Engineer: The target is a bacterial DUF2922 domain-containing protein: MFMVIIKWKDGTSSSMNLSIQHAPANPTEEDFKDLLTMTKAVVDTALNDGSFPGRSKKDLDTIEIITTSAN

The starting nanobody is: QVQLQESGGGLVQAGSSLRLACAATGSFFASLDVGWYRQAPGKQRGMVAIITSGGSTNYADSVKGRFTISRDNAKNTVYLQMNSLKPEDTATYYCHAKLNVQVEGTPRAHDYWGQGTQVTVSS

Co-folded model of the target and the binder:
């Protein structure tokens, strides 16, 4: 399982669960390039849709994708 | 980044066989739905065969029983075995891949296309 961490310029964060069937157990940085491109488009859409109330693209600092384990 | 490279096209006689290969970059290959589409001049691009990440297959009626799609996840490659080729199979064959993702339970997808490989079947 993966999690998208959205860090805002004010130092706060938001998160989204990201699920892909049959993903590699230990993805490399290169593997995440395709996911990051797709995730940036998803975050753009969510900002425009108001899914992050009070946020706009200018508030965005970074987007990270992390691998999560159960527990 | 997923990039697709087709190979195996050529000029063959009717009744012959060809095997197309679609090699993909990246470690997310096992997550891709991969398929072959074809387009003849003056026609719309049409689905030929699809293999999902789970291994389920689907074929256009015009190729059922003659074409077989398969995947080799160790080689990041999808194959299209084309038997009993007919002149009407003449087309540019394109590899297509789709990465399906769920973000907070919402489906998202990214599509990738190859440049195509020519298959010409003479009578």
């Amino acid at each position: 399982m993966f999690m998208v961490i959205i860090k805002w310029k004010d130092g706060t964060s938001s998160s989204m669960n990201l699920s892909i069937q049959h993903a590699p157990a230990n993805p490399t940085e290169e593997d995440f390039k395709d996911l990051l491109t797709m995730t940036k488009a998803v975050v753009d859409t969510a900002l425009n849709d108001g899914s992050f109330p009070g946020r706009s693209k200018k508030d965005l600092d970074t987007i990270e994708i992390i691998t999560t384990s159960a527990n | 980044q997923v990039q697709l490279q087709e190979s195996g096209g050529g000029l063959v006689q009717a009744g012959s066989s060809l095997r197309l290969a679609c090699a993909a970059t990246g470690s997310f290959f096992a997550s891709l739905d991969v398929g072959w589409y074809r387009q003849a001049p003056g026609k719309q691009r049409g689905m030929v065969a699809i293999i999902t990440s789970g291994g389920s297959t689907n074929y256009a009626d015009s190729v059922k029983g003659r074409f077989t799609i398969s995947r080799d996840n160790a080689k990041n490659t999808v194959y299209l075995q084309m038997n009993s080729l007919k002149p009407e199979d003449t087309a540019t064959y394109y590899c297509h891949a789709k990465l399906n993702v769920q973000v907070e339970g919402t489906p998202r997808a990214h599509d990738y296309w190859g440049q195509g490989t020519q298959v010409t079947v003479s009578s």

How does it sit?

Analyst: Every structure here is predicted, and each effect is judged from the modelled interface, with no lab measurement. Numbering is sequential along each chain. In the nanobody's CDR1, F28 nestles among target F2, I20, A23, P24, D31 and L35, flanked by hydrogen-bonding serines. In CDR3, L99, V101 and V103 cover hydrophobic target residues, while Q102 and E104 pair backbones with target S19 and N17. This is our first template, the running best that each change is made on and compared with.

Engineer: What does F28V do in CDR1?

Analyst: Predicted affinity falls sharply. No reliable pose emerges, and valine is probably too short to fill the ring's pocket.

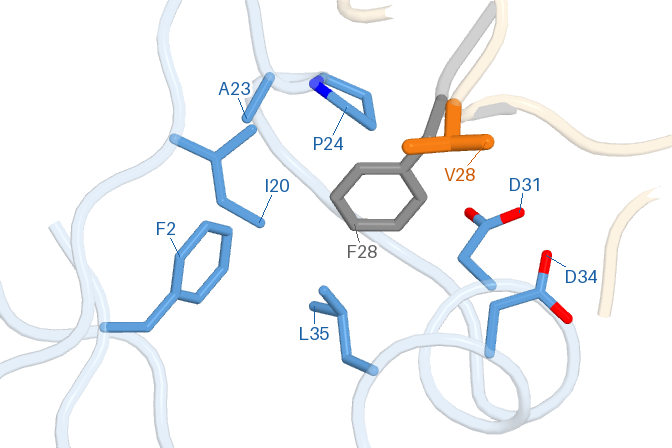
F28V overlaid on the earlier pose, with the old side chain gray, the new one orange and target residues, including I20, P24 and L35, blue. These views use one predicted model apiece and draw its polar contacts as dashes; the discussion ignores those that don't recur across predictions.

Engineer: And F28M with V101M in CDR3?

Analyst: The pair is expected to hurt. It replaces both the ring and a valine touching target L18 and I20. The nanobody cannot be placed with confidence, and neither change can be blamed alone.

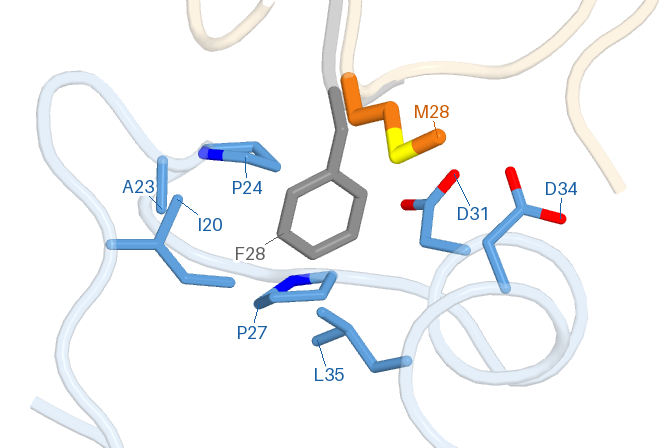
F28M overlaid on the earlier pose near target I20, P24 and L35.

Engineer: What about R108Y in CDR3?

Analyst: It comes out ahead in the prediction and becomes the template. Arginine only grazes target V42, whereas tyrosine rests against it. An aromatic ring plausibly suits this hydrophobic helix surface better than a charge.

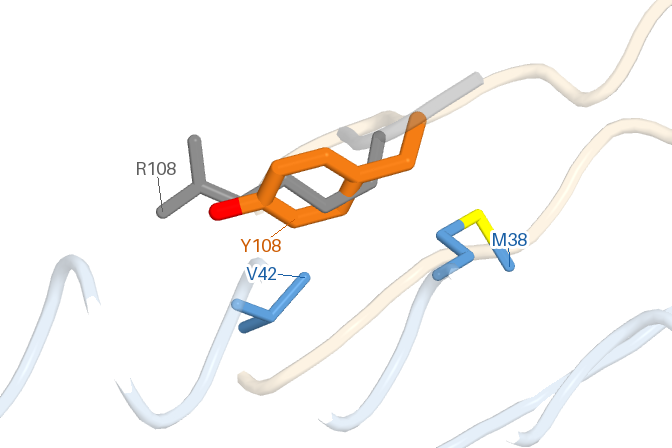
R108Y beside target M38 and V42.

Engineer: L99V, in the same loop?

Analyst: That is predicted to destabilize the complex greatly. The template's leucine just brushes target I20 and L35, while valine meets M38. Elsewhere, binder S31 loses a hydrogen bond to target A23, and binder V101 leaves target L18. The local contacts don't explain the drop, but leucine may support the loops' shape.

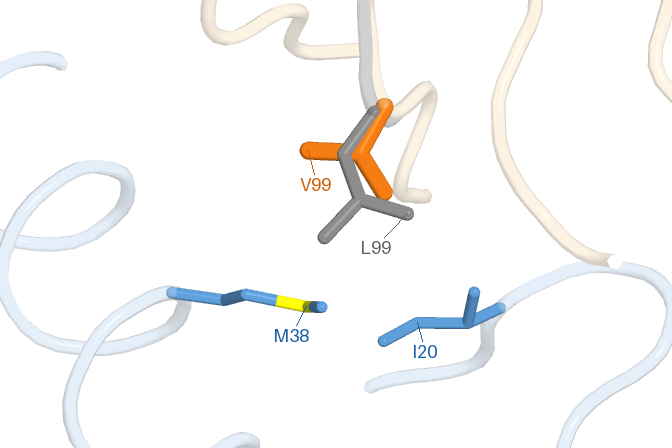
L99V near target I20 and M38, with the old binder overlaid on the new pose.

Engineer: How does V103I fare in CDR3?

Analyst: Predicted affinity rises, and the template takes the change. Both side chains touch target M16, but isoleucine trades L18 and V42 for F52. Its extra carbon may help it reach that ring.

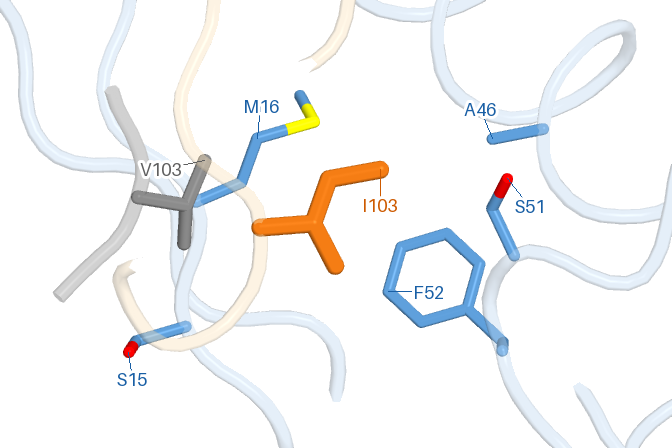
V103I near target M16 and F52, with the old binder overlaid on the new pose.

Engineer: S27N, in CDR1?

Analyst: The prediction is about level, so S27 stays. Asparagine loses serine's packing against target D31 but keeps the hydrogen bonds to D31 and D34, which may matter more.

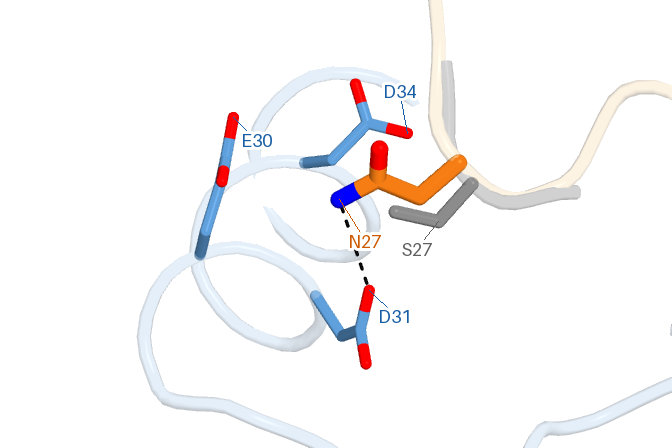
S27N beside target D31 and D34.

Engineer: What happens with F28T?

Analyst: It comes out far behind in the prediction. Phenylalanine lies against target I20, A23, P24, D34, L35 and M38, while threonine yields no dependable pose. It is likely too small and polar for this pocket.

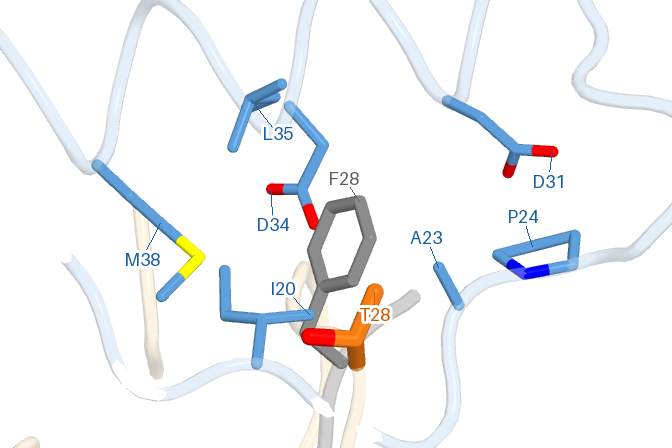
F28T overlaid on the earlier pose near target I20, L35 and M38.

Engineer: And A30I, also in CDR1?

Analyst: Predicted affinity is essentially unchanged, as is the template. Either residue leans on target H22, and the added bulk finds no new partner.

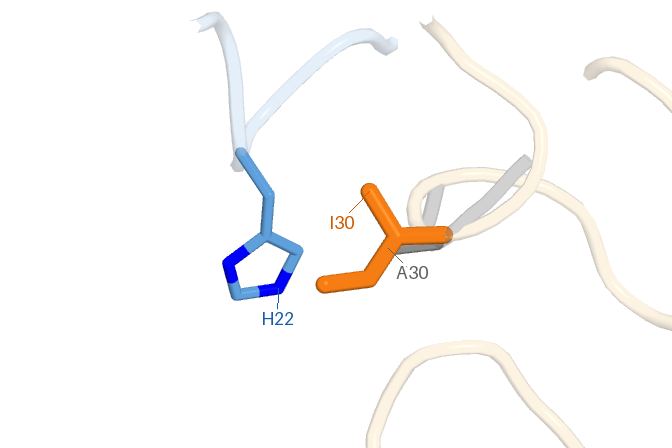
A30I beside target H22.

Engineer: L99T together with Y108P?

Analyst: They are expected to hurt badly. In the template, L99 touches target M38, and Y108 now spans target V42, A46, D49 and S51, hydrogen-bonding to D49 and the A46 backbone. The new design has no trustworthy pose. Lost packing or proline's rigid backbone could each contribute.

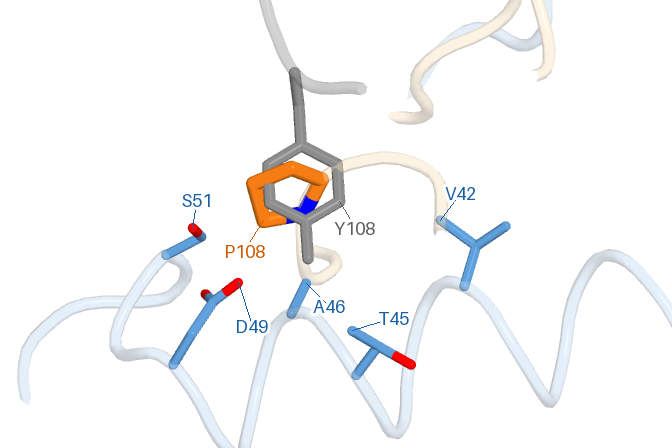
Y108P overlaid on the earlier pose near target V42, A46 and D49.

Engineer: F28W together with A30S?

Analyst: They are predicted to stabilize the complex, and both enter the template. Tryptophan keeps phenylalanine's partners, adds target F2, P27 and D31, and hydrogen-bonds to the D31 backbone. Serine swaps alanine's packing on target H22 for a hydrogen bond to its backbone, and binder V2 gains target M38. The larger ring probably fills the pocket better, though the credit cannot be divided.

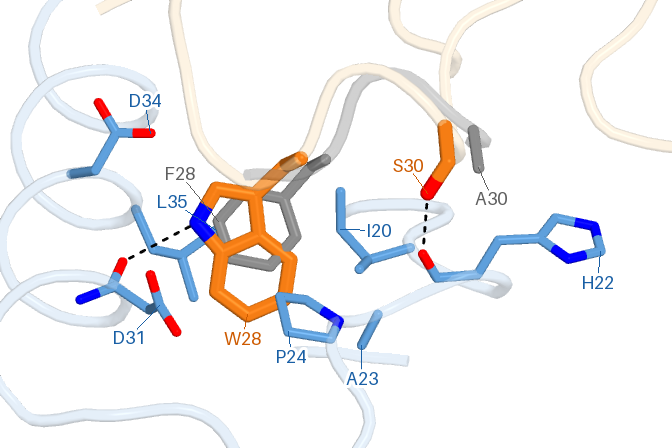
F28W and A30S among target I20, H22, P24, D31 and L35.

Engineer: What does I103V do on this template?

Analyst: Predicted affinity falls steeply. Valine leaves target F52 for L18 and V42, and the pose shifts, with binder Q102 again pairing with target S19. Isoleucine may hold CDR3 in a more favorable alignment along the target strand.

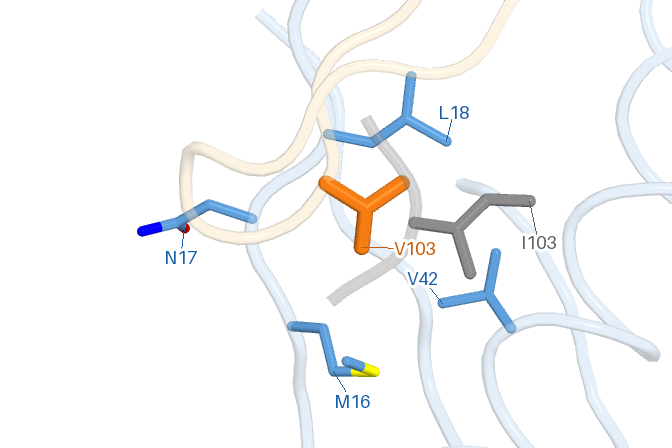
I103V near target M16, L18 and V42, with the old binder overlaid on the new pose.

Engineer: And Y108G?

Analyst: This design lands far behind in the prediction. Glycine gives up tyrosine's packing and hydrogen bonds, merely skimming target M38 as the pose moves. That suggests the ring anchors CDR3 to the helix.

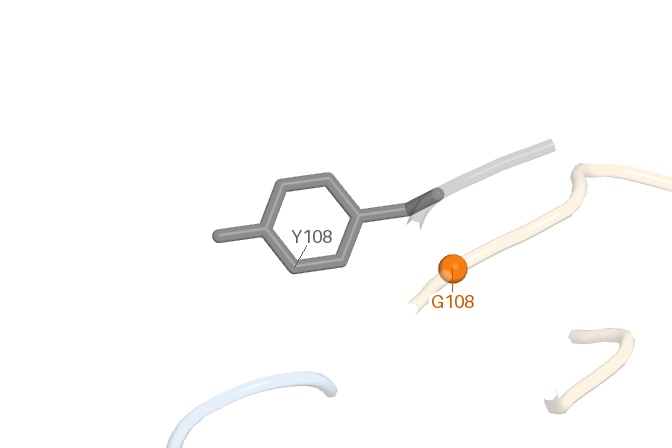
Y108G, with the old binder overlaid on the new pose and no target residue close enough to draw.

Engineer: How about S30E with Y108Q?

Analyst: The combination is predicted to destabilize the complex severely. Glutamate loses serine's hydrogen bond to target H22, glutamine retains only target V42, and the nanobody shifts. Either loss could be responsible.

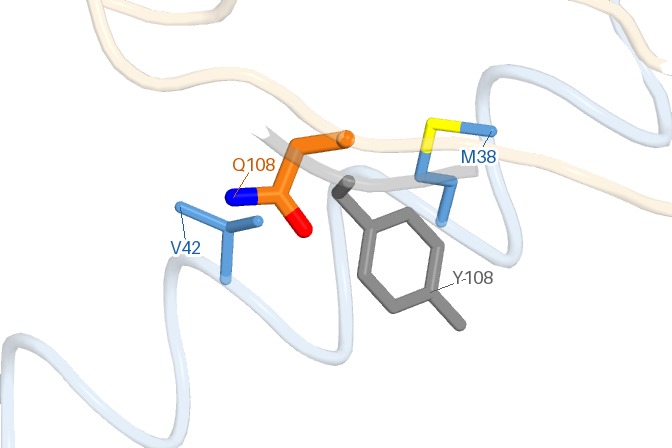
Y108Q near target M38 and V42, with the old binder overlaid on the new pose.

Engineer: E104N, in CDR3?

Analyst: It is expected to hurt. Glutamate touches target S14 and pairs backbones with S15, whereas asparagine, in a shifted pose, does so with M16 and N17. The strand pairing seems to slip, though the contacts don't show why.

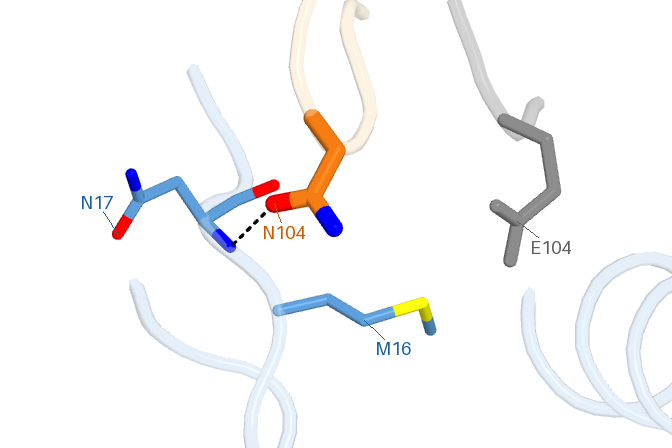
E104N near target M16 and N17, with the old binder overlaid on the new pose.

Engineer: V101G with Y108F?

Analyst: Predicted affinity falls. Glycine sheds valine's packing against target M16, L18 and V42. Phenylalanine touches target M16 and V42 but lacks the hydroxyl for tyrosine's hydrogen bonds. Both losses plausibly count.

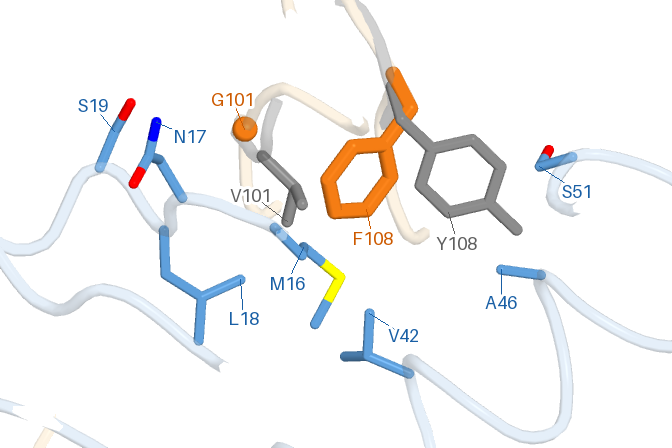
V101G and Y108F near target M16, L18, V42 and A46.

Engineer: S31W in CDR1, with S53F in CDR2?

Analyst: The prediction puts them far behind. Binder S31 touches target I20 and hydrogen-bonds to the Q21 and H22 backbone, while binder S53's backbone bonds to H22. With both rings there is no convincing pose, perhaps because they crowd this target loop.

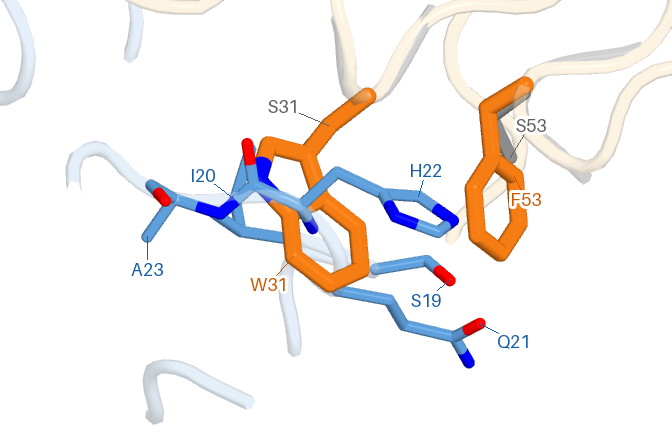
S31W and S53F overlaid on the earlier pose near target I20, Q21 and H22.

Engineer: What does G26L do in CDR1?

Analyst: It is predicted to destabilize the complex. Glycine hardly reaches target D34, while leucine presses against D34 and M38. Other contacts appear too, but binder Q1 loses its bond to target D34, and binder V101 leaves target V42. The new packing may come at the expense of the existing fit.

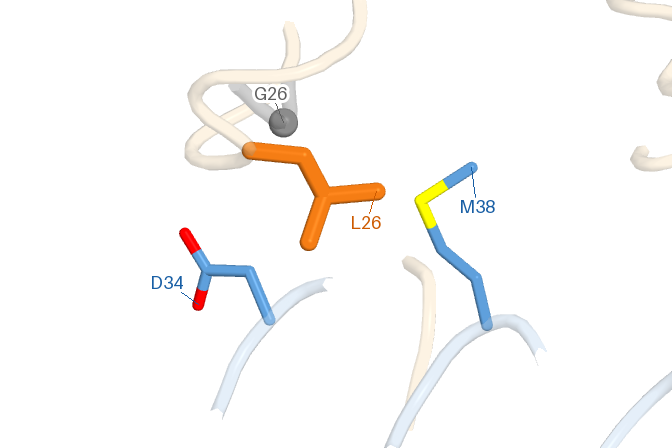
G26L beside target D34 and M38.

Engineer: And Y108R?

Analyst: Predicted affinity falls a long way. Arginine keeps target V42 but loses A46, D49 and S51, and the pose shifts. Its charge apparently cannot replace the ring and hydroxyl, even with an acidic residue on that helix.

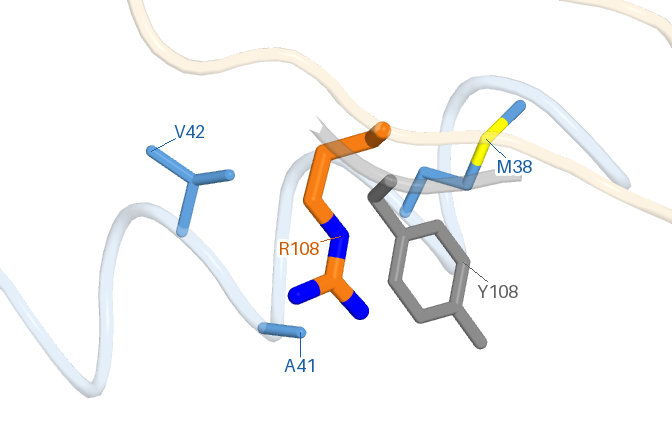
Y108R near target M38, A41 and V42, with the old binder overlaid on the new pose.

Engineer: Which design is best overall?

Analyst: The template carrying F28W, A30S, V103I and R108Y. It comes out far ahead of the start in the prediction, with a confidently modelled interface: QVQLQESGGGLVQAGSSLRLACAATGSWFSSLDVGWYRQAPGKQRGMVAIITSGGSTNYADSVKGRFTISRDNAKNTVYLQMNSLKPEDTATYYCHAKLNVQIEGTPYAHDYWGQGTQVTVSS

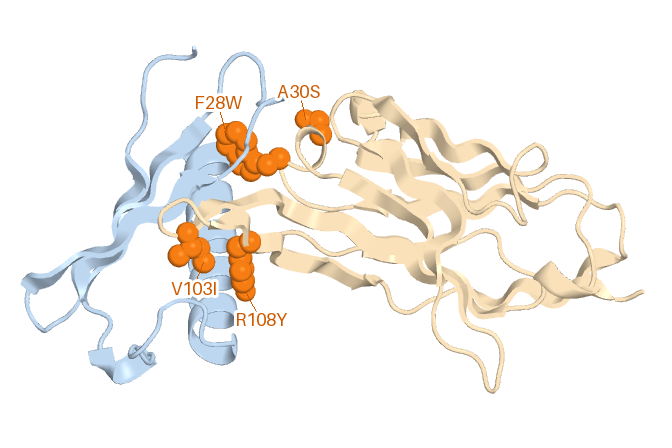
The whole final complex, with the target pale blue, the binder pale orange and the side chains that differ from the start as orange spheres.

Engineer: So what does this target want from a binder?

Analyst: The predictions favor aromatic anchors at binder positions 28 and 108: a large ring in the pocket around target I20, P24 and L35, best as W28 alongside S30, and a tyrosine reaching target A46 and D49. They also favor hydrophobic V101 and I103 against target M16 and nearby residues, with L99 retained and E104 pairing with the target strand. Position 27 tolerates asparagine, and position 30 isoleucine. They disfavor non-aromatic residues at either anchor, shorter side chains at 99, 103 or 104, leucine at 26, and bulky rings at 31 and 53 together.